# Designing a minibinder for a pentapeptide repeat protein

The target is a pentapeptide repeat-containing protein from Cyanophyceae: MKRNYFCLLLLLLTLASCGGQGSELEKSTARLKETKSCPGCEINEADLNGADLVSADLSSAKLNNTNLSSAKLNNANLSGTFLDSAKLDGADLSGANLSGAGLASANLTGANLTGANLSKAYLRGADLSGSILNNANLKDADLSEAKIEGAKLDGANLSGAIMPDGSVKK

The starting binder has 64 residues: MTEEEKEKLEELIHKLRIGIGYLEYRGKNNAGLTPTQIKTIKEISEFIIKTMKELEELLKKIAQ

The two are predicted to dock like this:
């Protein structure tokens, strides 16, 4: 208890460095846009609207609450990426590797996921309305409470997926 | 065991694998916990607990 003011001082020091954290976010975001490589990087809440990230390596990156609306993510490596509550509406994710990605409550409305690998992805409560999932791999994915109205699923592999209603697809 | 009971058992085990897999994935991340991540972790934990209770009740019924 006698360290309460020390903990408050540490909190104040972290607040004083918020601009430094914003600077690190800007540097990591710029490096990602330039090199298309930021595996494991922490760029939560970044603004990547419309970014060209074709074939980018974002494996295991932390992208929660990131704006990726209309981003070009064709063939990107997003395996194990944290995308909870990310905006991916209208993004092109065709051929992307999203295996094991966390996409809880993400906005994927109208996204192109043609041929994407979403095996074991965590899509609980995600909005996939109007998305294109043709030939996507959704094996063992969790779609509990996901919205899939108007989603195109021709040729998709749903084996073992937990469907929006909680049933398991055979 | 009936075919219906066998299918339900397989379903419950599969749901547990998915739920536990998500928690394991989150534990490896060490990312800071946003309110959204905390909400999701709570929801998955409740899902696992519910599924374990259903499995326990099914196994008790089969054991009779």
């Amino acid at each position: 208890m006698k360290r309460n003011y020390f903990c408050l001082l540490l909190l104040l020091l972290t607040l004083a460095s918020c601009g430094g954290q914003g600077s690190e976010l800007e540097k990591s975001t710029a490096r990602l846009k330039e090199t298309k490589s930021c595996p494991g990087c922490e760029i939560n809440e970044a603004d990547l609207n419309g970014a060209d990230l074709v074939s980018a390596d974002l494996s295991s990156a932390k992208l929660n609450n990131t704006n990726l609306s209309s981003a070009k993510l064709n063939n990107a490596n997003l395996s194990g990426t944290f995308l909870d509550s990310a905006k991916l509406d209208g993004a092109d994710l065709s051929g992307a590797n999203l295996s094991g990605a966390g996409l809880a409550s993400a906005n994927l409305t109208g996204a192109n996921l043609t041929g994407a690998n979403l095996s074991k992805a965590y899509l609980r409560g995600a909005d996939l309305s109007g998305s294109i999932l043709n030939n996507a791999n959704l094996k063992d994915a969790d779609l509990s409470e996901a919205k899939i109205e108007g989603a195109k699923l021709d040729g998709a592999n749903l084996s073992g997926a937990i469907m929006p209603d909680g049933s398991v697809k055979k | 065991m009936t075919e219906e009971e066998k299918e339900k058992l397989e379903e419950l085990i599969h749901k547990l694998r998915i739920g536990i897999g998500y928690l394991e994935y989150r534990g490896k991340n060490n990312a800071g916990l946003t309110p959204t991540q905390i909400k999701t972790i709570k929801e998955i934990s409740e899902f696992i607990i519910k599924t374990m209770k259903e499995l326990e009740e099914l196994l008790k019924k089969i054991a009779q």

The site consists mostly of target loops. It runs from Lys62, Phe82 and Asp84, past Ala104, Tyr122 and Arg124, to the acidic Asp140, Asp142 and Glu145 and the strand residues Ile162 and Val168. The binder meets it with two helices and their connecting loop.

All structures and binding outcomes here are computed predictions, not measurements. Each variant is built on and compared with the best design so far, called the template. Mutations are always in the binder.

## 1. p.Gly21Ala

In helix 1, the backbone of binder Gly21 hydrogen-bonds to target Tyr122. Does the binder attach better after p.Gly21Ala?

No, it is predicted to attach about as before, and the template stays. Ala21 makes no consistent target contact, which suggests that this hydrogen bond contributes little.

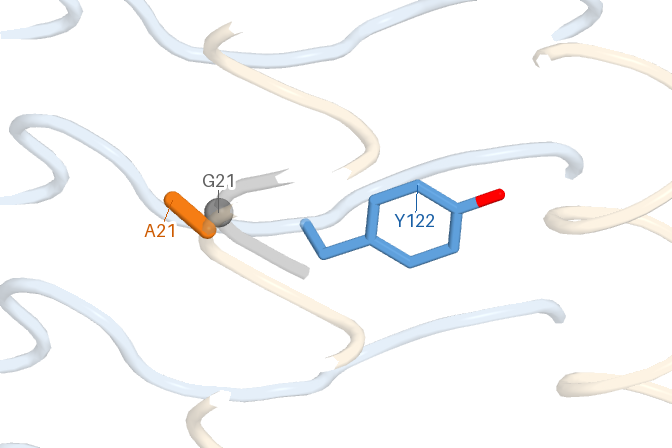
The p.Gly21Ala mutation beside target Tyr122, with the old side chain gray, the new one orange and target residues blue. In every panel, a dashed line is a polar contact in that particular model; some don't hold up in repeat predictions, and the text doesn't count them.

## 2. p.Asn29Tyr and p.Phe47Met

In the binder's loop, Asn29 touches target Phe82 and makes a backbone hydrogen bond to Lys62. In helix 2, Phe47 rests on target Ile162. What is the verdict on p.Asn29Tyr with p.Phe47Met?

Favorable: predicted binding is stronger, and this becomes the template. Tyr29 lies against target Lys62 and Phe82 and hydrogen-bonds to Asn64, while Met47 grazes target Arg124 and Ile162. Binder Tyr25 shifts a hydrogen bond from target Gly80 to Gly102, and binder Thr36 gains one to target Ser85. Both helices may sit better, though neither mutation can be credited alone.

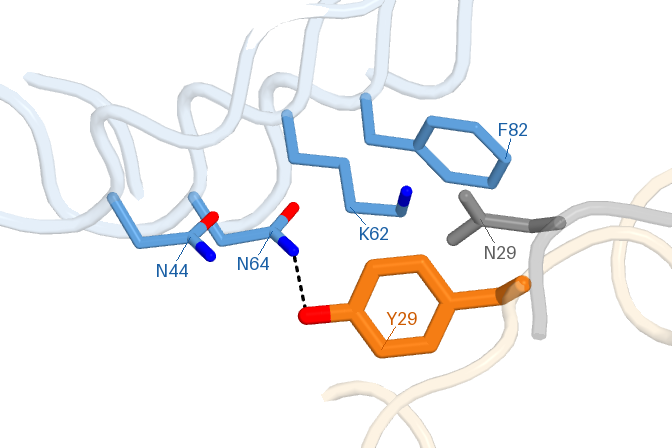
The p.Asn29Tyr mutation with target Asn44, Lys62, Asn64 and Phe82.

## 3. p.Tyr29Trp and p.Thr36Gln

Binder Tyr29 hydrogen-bonds to target Asn64, while Thr36, in helix 2, contacts target Ser85 and Ala104. Are p.Tyr29Trp and p.Thr36Gln worth making?

Probably not, since binding is predicted to fall. Trp29 keeps its packing but loses the hydrogen bond, Gln36 moves to target Ser105, and binder Gln37 lets go of target Asp84. The larger side chains may disturb this polar network.

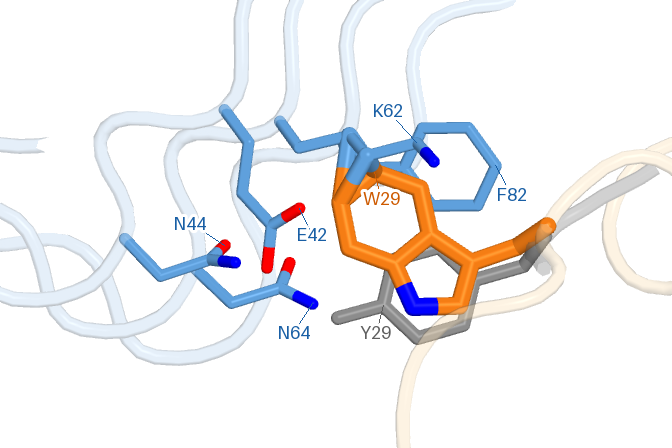
The p.Tyr29Trp mutation with target Lys62, Asn64 and Phe82.

## 4. p.Glu11Arg and p.Gly21Phe

Along helix 1, Glu11 leans on target Val168 and Gly21 bonds to target Tyr122. Do p.Glu11Arg and p.Gly21Phe improve attachment?

No, predicted attachment is far weaker, and the binder cannot be placed reliably. A phenyl ring may not fit where alanine is tolerated, though the charge reversal could also be responsible.

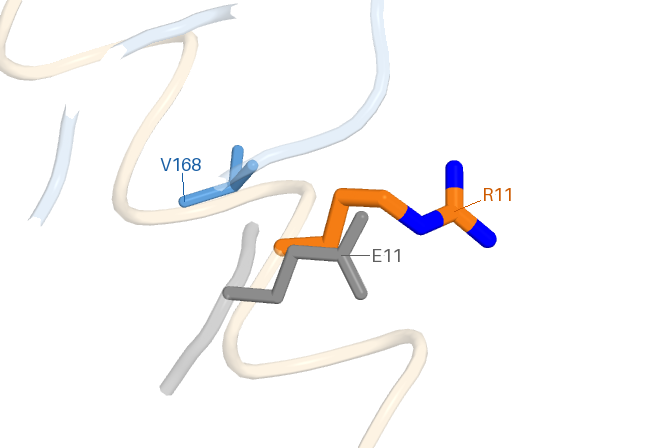
The p.Glu11Arg mutation beside target Val168.

## 5. p.Ile44Thr

In helix 2, binder Ile44 sits against target Arg124. How does binding fare with p.Ile44Thr?

It is predicted to strengthen, so Thr44 joins the template. Threonine only brushes the arginine, and binder Ile18 gains contact with target Asp140. A smaller, polar side chain plausibly suits this charged neighbor better than a bulky hydrophobic one.

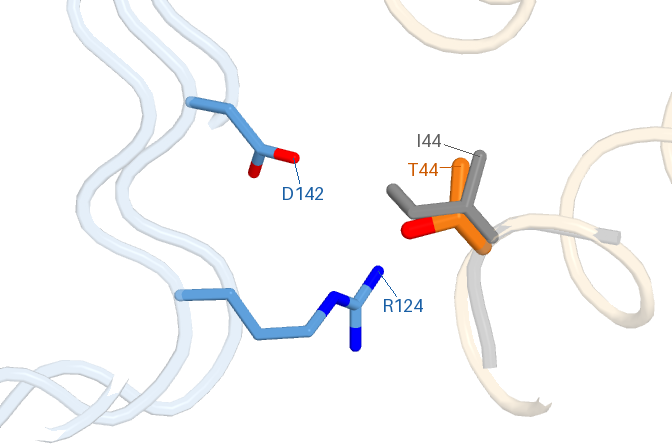
The p.Ile44Thr mutation with target Arg124 and Asp142.

## 6. p.Lys15Arg and p.Glu43Gln

In helix 1, Lys15 touches target Val168 and hydrogen-bonds to the Gly166 backbone. In helix 2, Glu43 forms a salt bridge with target Arg124. Would p.Lys15Arg with p.Glu43Gln pay off?

Probably not, as a large loss of binding is predicted. Arg15 keeps the hydrogen bond but leaves target Val168, and Gln43 trades the salt bridge for a hydrogen bond to target Glu145. The lost packing may matter, but these modest changes hardly explain so large a drop.

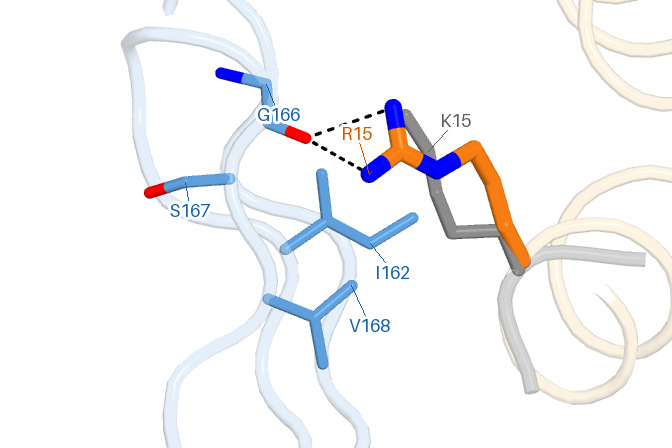
The p.Lys15Arg mutation with target Ile162, Gly166 and Val168.

## 7. p.Tyr22Phe and p.Tyr29Asp

In helix 1, Tyr22 rests on target Tyr122, while the loop's Tyr29 contacts target Asn44, Lys62, Asn64 and Phe82. Does the binder hold more tightly after p.Tyr22Phe and p.Tyr29Asp?

No, its predicted hold is about the same, and neither mutation is kept. Phe22 preserves the ring contact. Asp29 still reaches target Asn64 and Phe82 and forms a salt bridge with Lys62, but binder Thr36 loses target Ser85 and Ala104. Gains and losses may cancel.

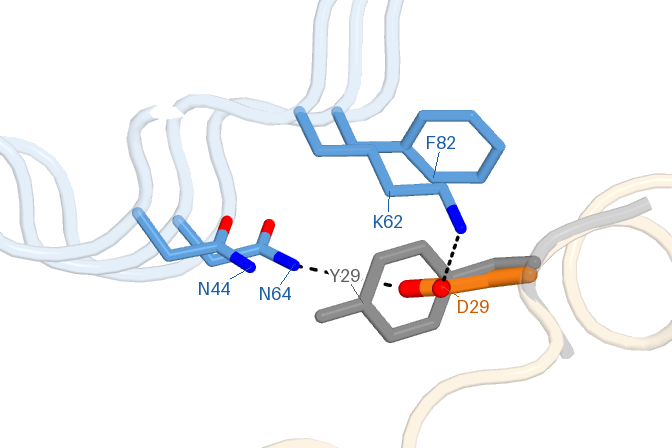
The p.Tyr29Asp mutation with target Asn44, Lys62, Asn64 and Phe82.

## 8. p.Lys28Glu

At the end of helix 1, binder Lys28 only skims target Phe82. What is the verdict on p.Lys28Glu?

Unfavorable: computed binding is much weaker. Glu28 has no lasting target contact, binder Thr36 leaves target Ala104, and binder Glu43 sits near the like-charged target Glu145. Extra negative charge may be unwelcome at a site with several acidic residues.

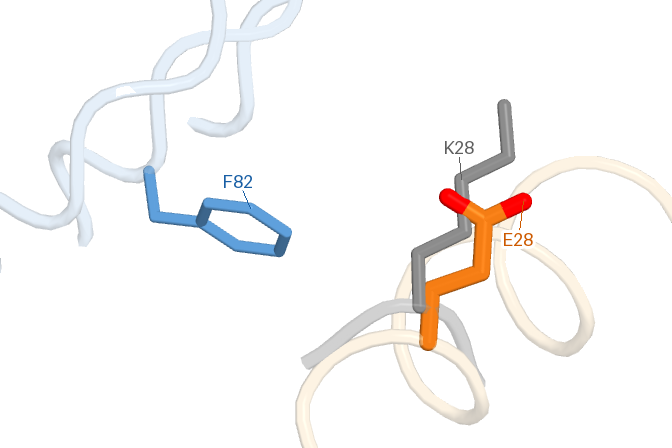
The p.Lys28Glu mutation beside target Phe82.

## 9. p.Thr40Asp

In helix 2, binder Thr40 nestles against target Ala104. Is p.Thr40Asp worthwhile?

Probably not, because predicted binding falls steeply and no dependable arrangement emerges. A likely reason is the cost of stripping water from a carboxylate to press it against a nonpolar methyl group.

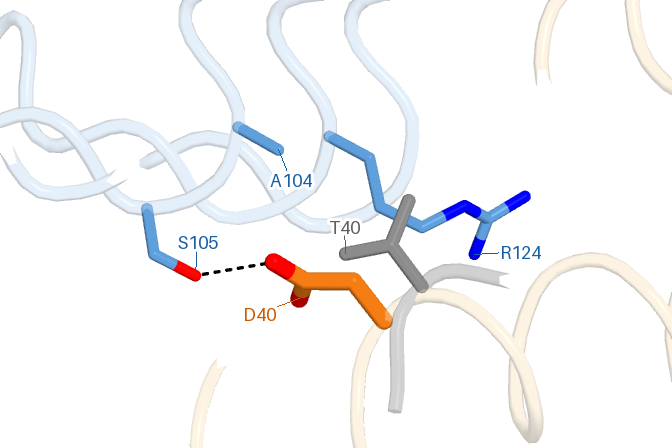
The p.Thr40Asp mutation with target Ala104, Ser105 and Arg124.

## 10. p.Lys15Thr and p.Tyr25Trp

Binder Lys15 reaches target Gly166 and Val168. Further along helix 1, Tyr25 lies against target Phe82 and Tyr122 and bonds to the Gly102 backbone. Is attachment better with p.Lys15Thr and p.Tyr25Trp?

No, it is predicted to be far poorer, and the binder's position is uncertain. Threonine may be too short to replace lysine, or tryptophan too broad to replace tyrosine.

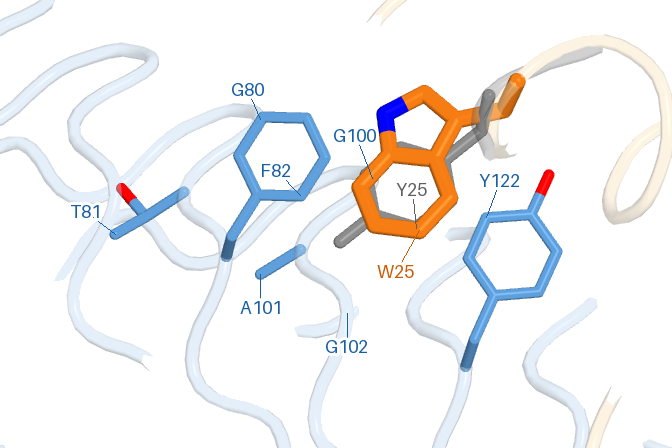
The p.Tyr25Trp mutation with target Phe82, Gly102 and Tyr122.

## 11. p.Tyr25Met and p.Tyr29Gln

Binder Tyr25 and Tyr29 both touch target Phe82 and hydrogen-bond to nearby loops. How does binding respond to p.Tyr25Met with p.Tyr29Gln?

No real change is predicted, so the template keeps both tyrosines. Met25 still packs against target Phe82 and Tyr122, Gln29 makes only glancing contacts, and binder Gln37 gains a hydrogen bond to target Asn64. Hydrophobic packing at position 25 may be enough, with neither ring essential.

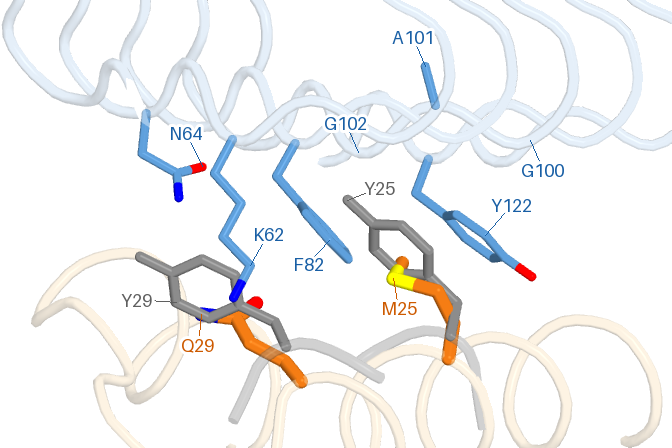
The p.Tyr25Met and p.Tyr29Gln mutations with target Asn64, Phe82 and Tyr122.

## 12. p.Glu43Leu

Binder Glu43 lies along target Arg124 and pairs with its charge. Is there anything to gain from p.Glu43Leu?

Not for binding, where little change is expected, and the template stands. Leu43 keeps the packing without the salt bridge. That bridge seems to add little overall, perhaps because target Glu145 is close enough to repel glutamate. This also casts suspicion on p.Lys15Arg in variant 6.

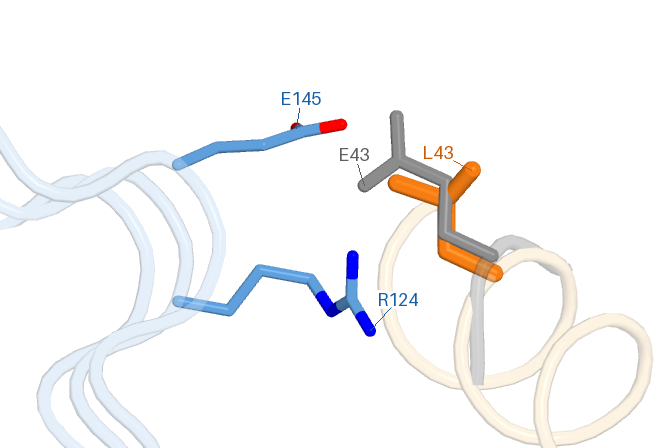
The p.Glu43Leu mutation with target Arg124 and Glu145.

## 13. p.Glu11Gln and p.Gln37Glu

Binder Glu11 touches target Val168, and Gln37, in helix 2, hydrogen-bonds to target Asp84. Does the binder attach better after p.Glu11Gln and p.Gln37Glu?

No, it is predicted to attach less well. Gln11 only grazes target Val168 and Lys170. Glu37 bonds to target Asn64 but puts a negative charge beside Asp84. Repulsion is a plausible cause, though looser packing at position 11 may contribute.

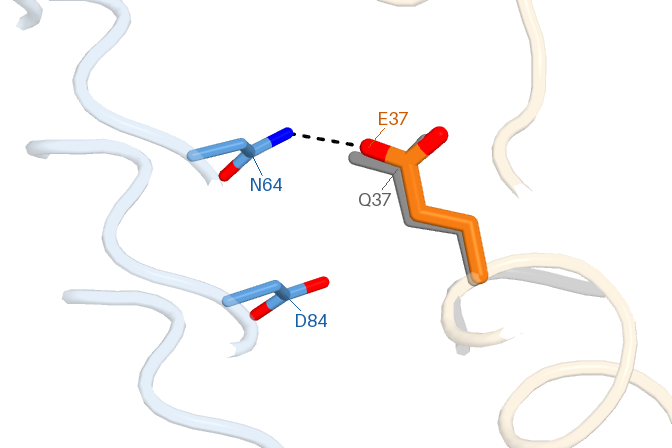
The p.Gln37Glu mutation with target Asn64 and Asp84.

## 14. p.Arg26Asn and p.Lys28Leu

Late in helix 1, binder Arg26 and Lys28 make only faint contact with target Phe82. What is the verdict on p.Arg26Asn with p.Lys28Leu?

Unfavorable: predicted binding is far weaker, with no trustworthy placement of the binder. As in variant 8, positive charge is removed, so these residues may help through longer-range attraction to the target's acidic groups.

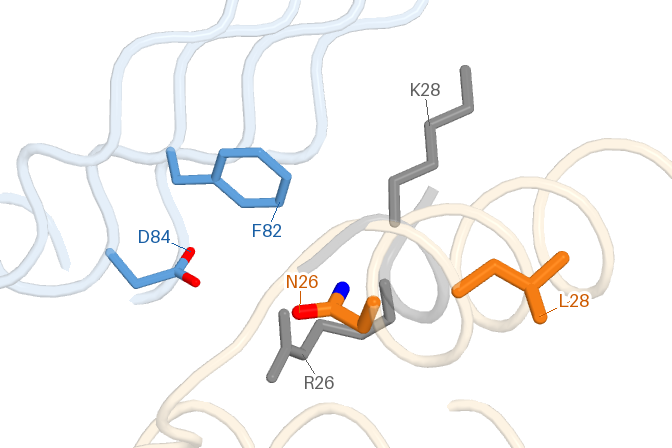
The p.Arg26Asn and p.Lys28Leu variant laid onto the template's pose, with target Phe82 and Asp84.

## 15. p.Ile18Val and p.Tyr29Arg

In helix 1, Ile18 fits against target Asp140, Asp142 and Ile162, while binder Tyr29 covers target Lys62 and Phe82. Are p.Ile18Val and p.Tyr29Arg worth a try?

Probably not, as binding is predicted to drop sharply and the complex is too uncertain to show new contacts. Valine may leave a gap, and arginine may repel target Lys62. The two effects cannot be separated here.

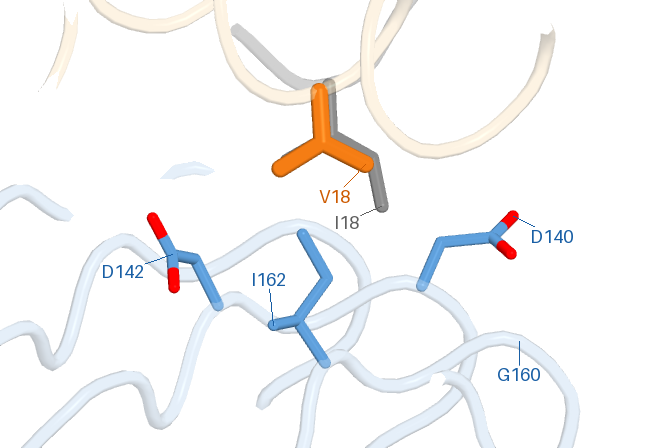
The p.Ile18Val mutation with target Asp140, Asp142 and Ile162.

## 16. p.His14Gln and p.Glu43Lys

In helix 1, His14 hydrogen-bonds to target Asp140 and the Gly160 backbone, while binder Glu43 pairs with target Arg124. Do p.His14Gln and p.Glu43Lys make the binder attach better?

Yes, it is predicted to attach better, and both mutations enter the template. Gln14 keeps both hydrogen bonds and adds packing against target Val168. Lys43 still lies along target Arg124 but now forms a salt bridge with Glu145. The gain could come from closer packing, better charge matching or both.

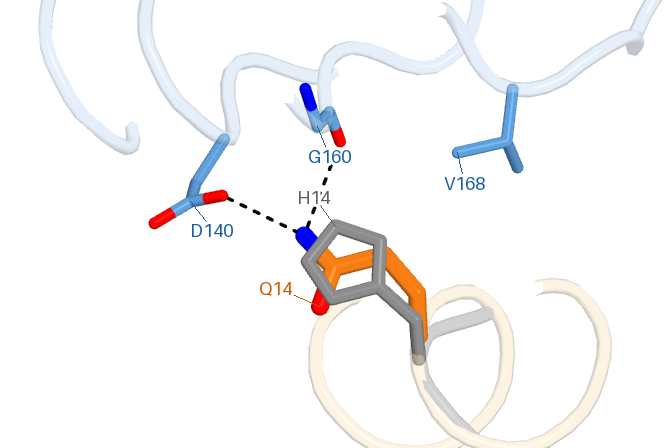
The p.His14Gln mutation with target Asp140, Gly160 and Val168.

## What this target wants from a binder

The best design is variant 16, which carries p.His14Gln, p.Asn29Tyr, p.Glu43Lys, p.Ile44Thr and p.Phe47Met and is predicted to bind far better than the start.

Its sequence is: MTEEEKEKLEELIQKLRIGIGYLEYRGKYNAGLTPTQIKTIKKTSEMIIKTMKELEELLKKIAQ

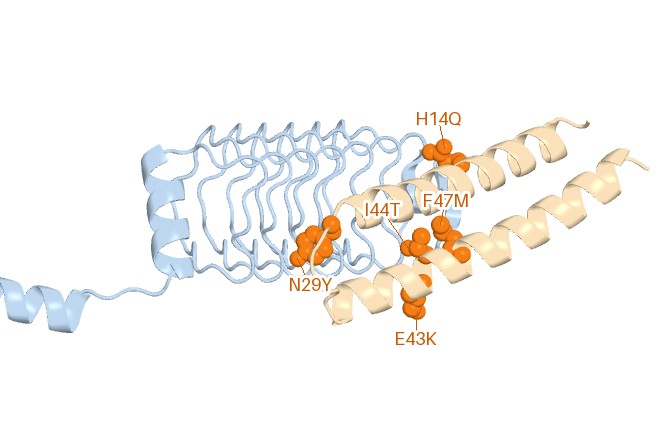
The final complex, with the target pale blue, the binder pale orange and side chains that differ from the start as orange spheres.

On helix 1, the predictions favor Gln14 and Lys15, which hydrogen-bond to the target backbone near Val168, and the hydrophobic Ile18 against target Ile162. They also favor a small residue at position 21, an aromatic ring at 22, and tyrosine or methionine at 25 against target Phe82 and Tyr122. Loop position 29 appears more forgiving, accepting tyrosine, aspartate or glutamine.

On helix 2, they favor neutral, polar Thr36, Gln37 and Thr40 facing target Ser85, Asp84 and Ala104, respectively. Binder Lys43 complements target Glu145, the small Thr44 suits target Arg124, and Met47 supplies hydrophobic contact with target Ile162.

The predictions argue against acidic residues at binder positions 28 and 40, and probably 37. They also discourage removing positive charge from the end of helix 1, replacing Lys15, shortening Ile18 and placing much larger side chains at 21 or 25, although those warnings rest largely on paired mutations.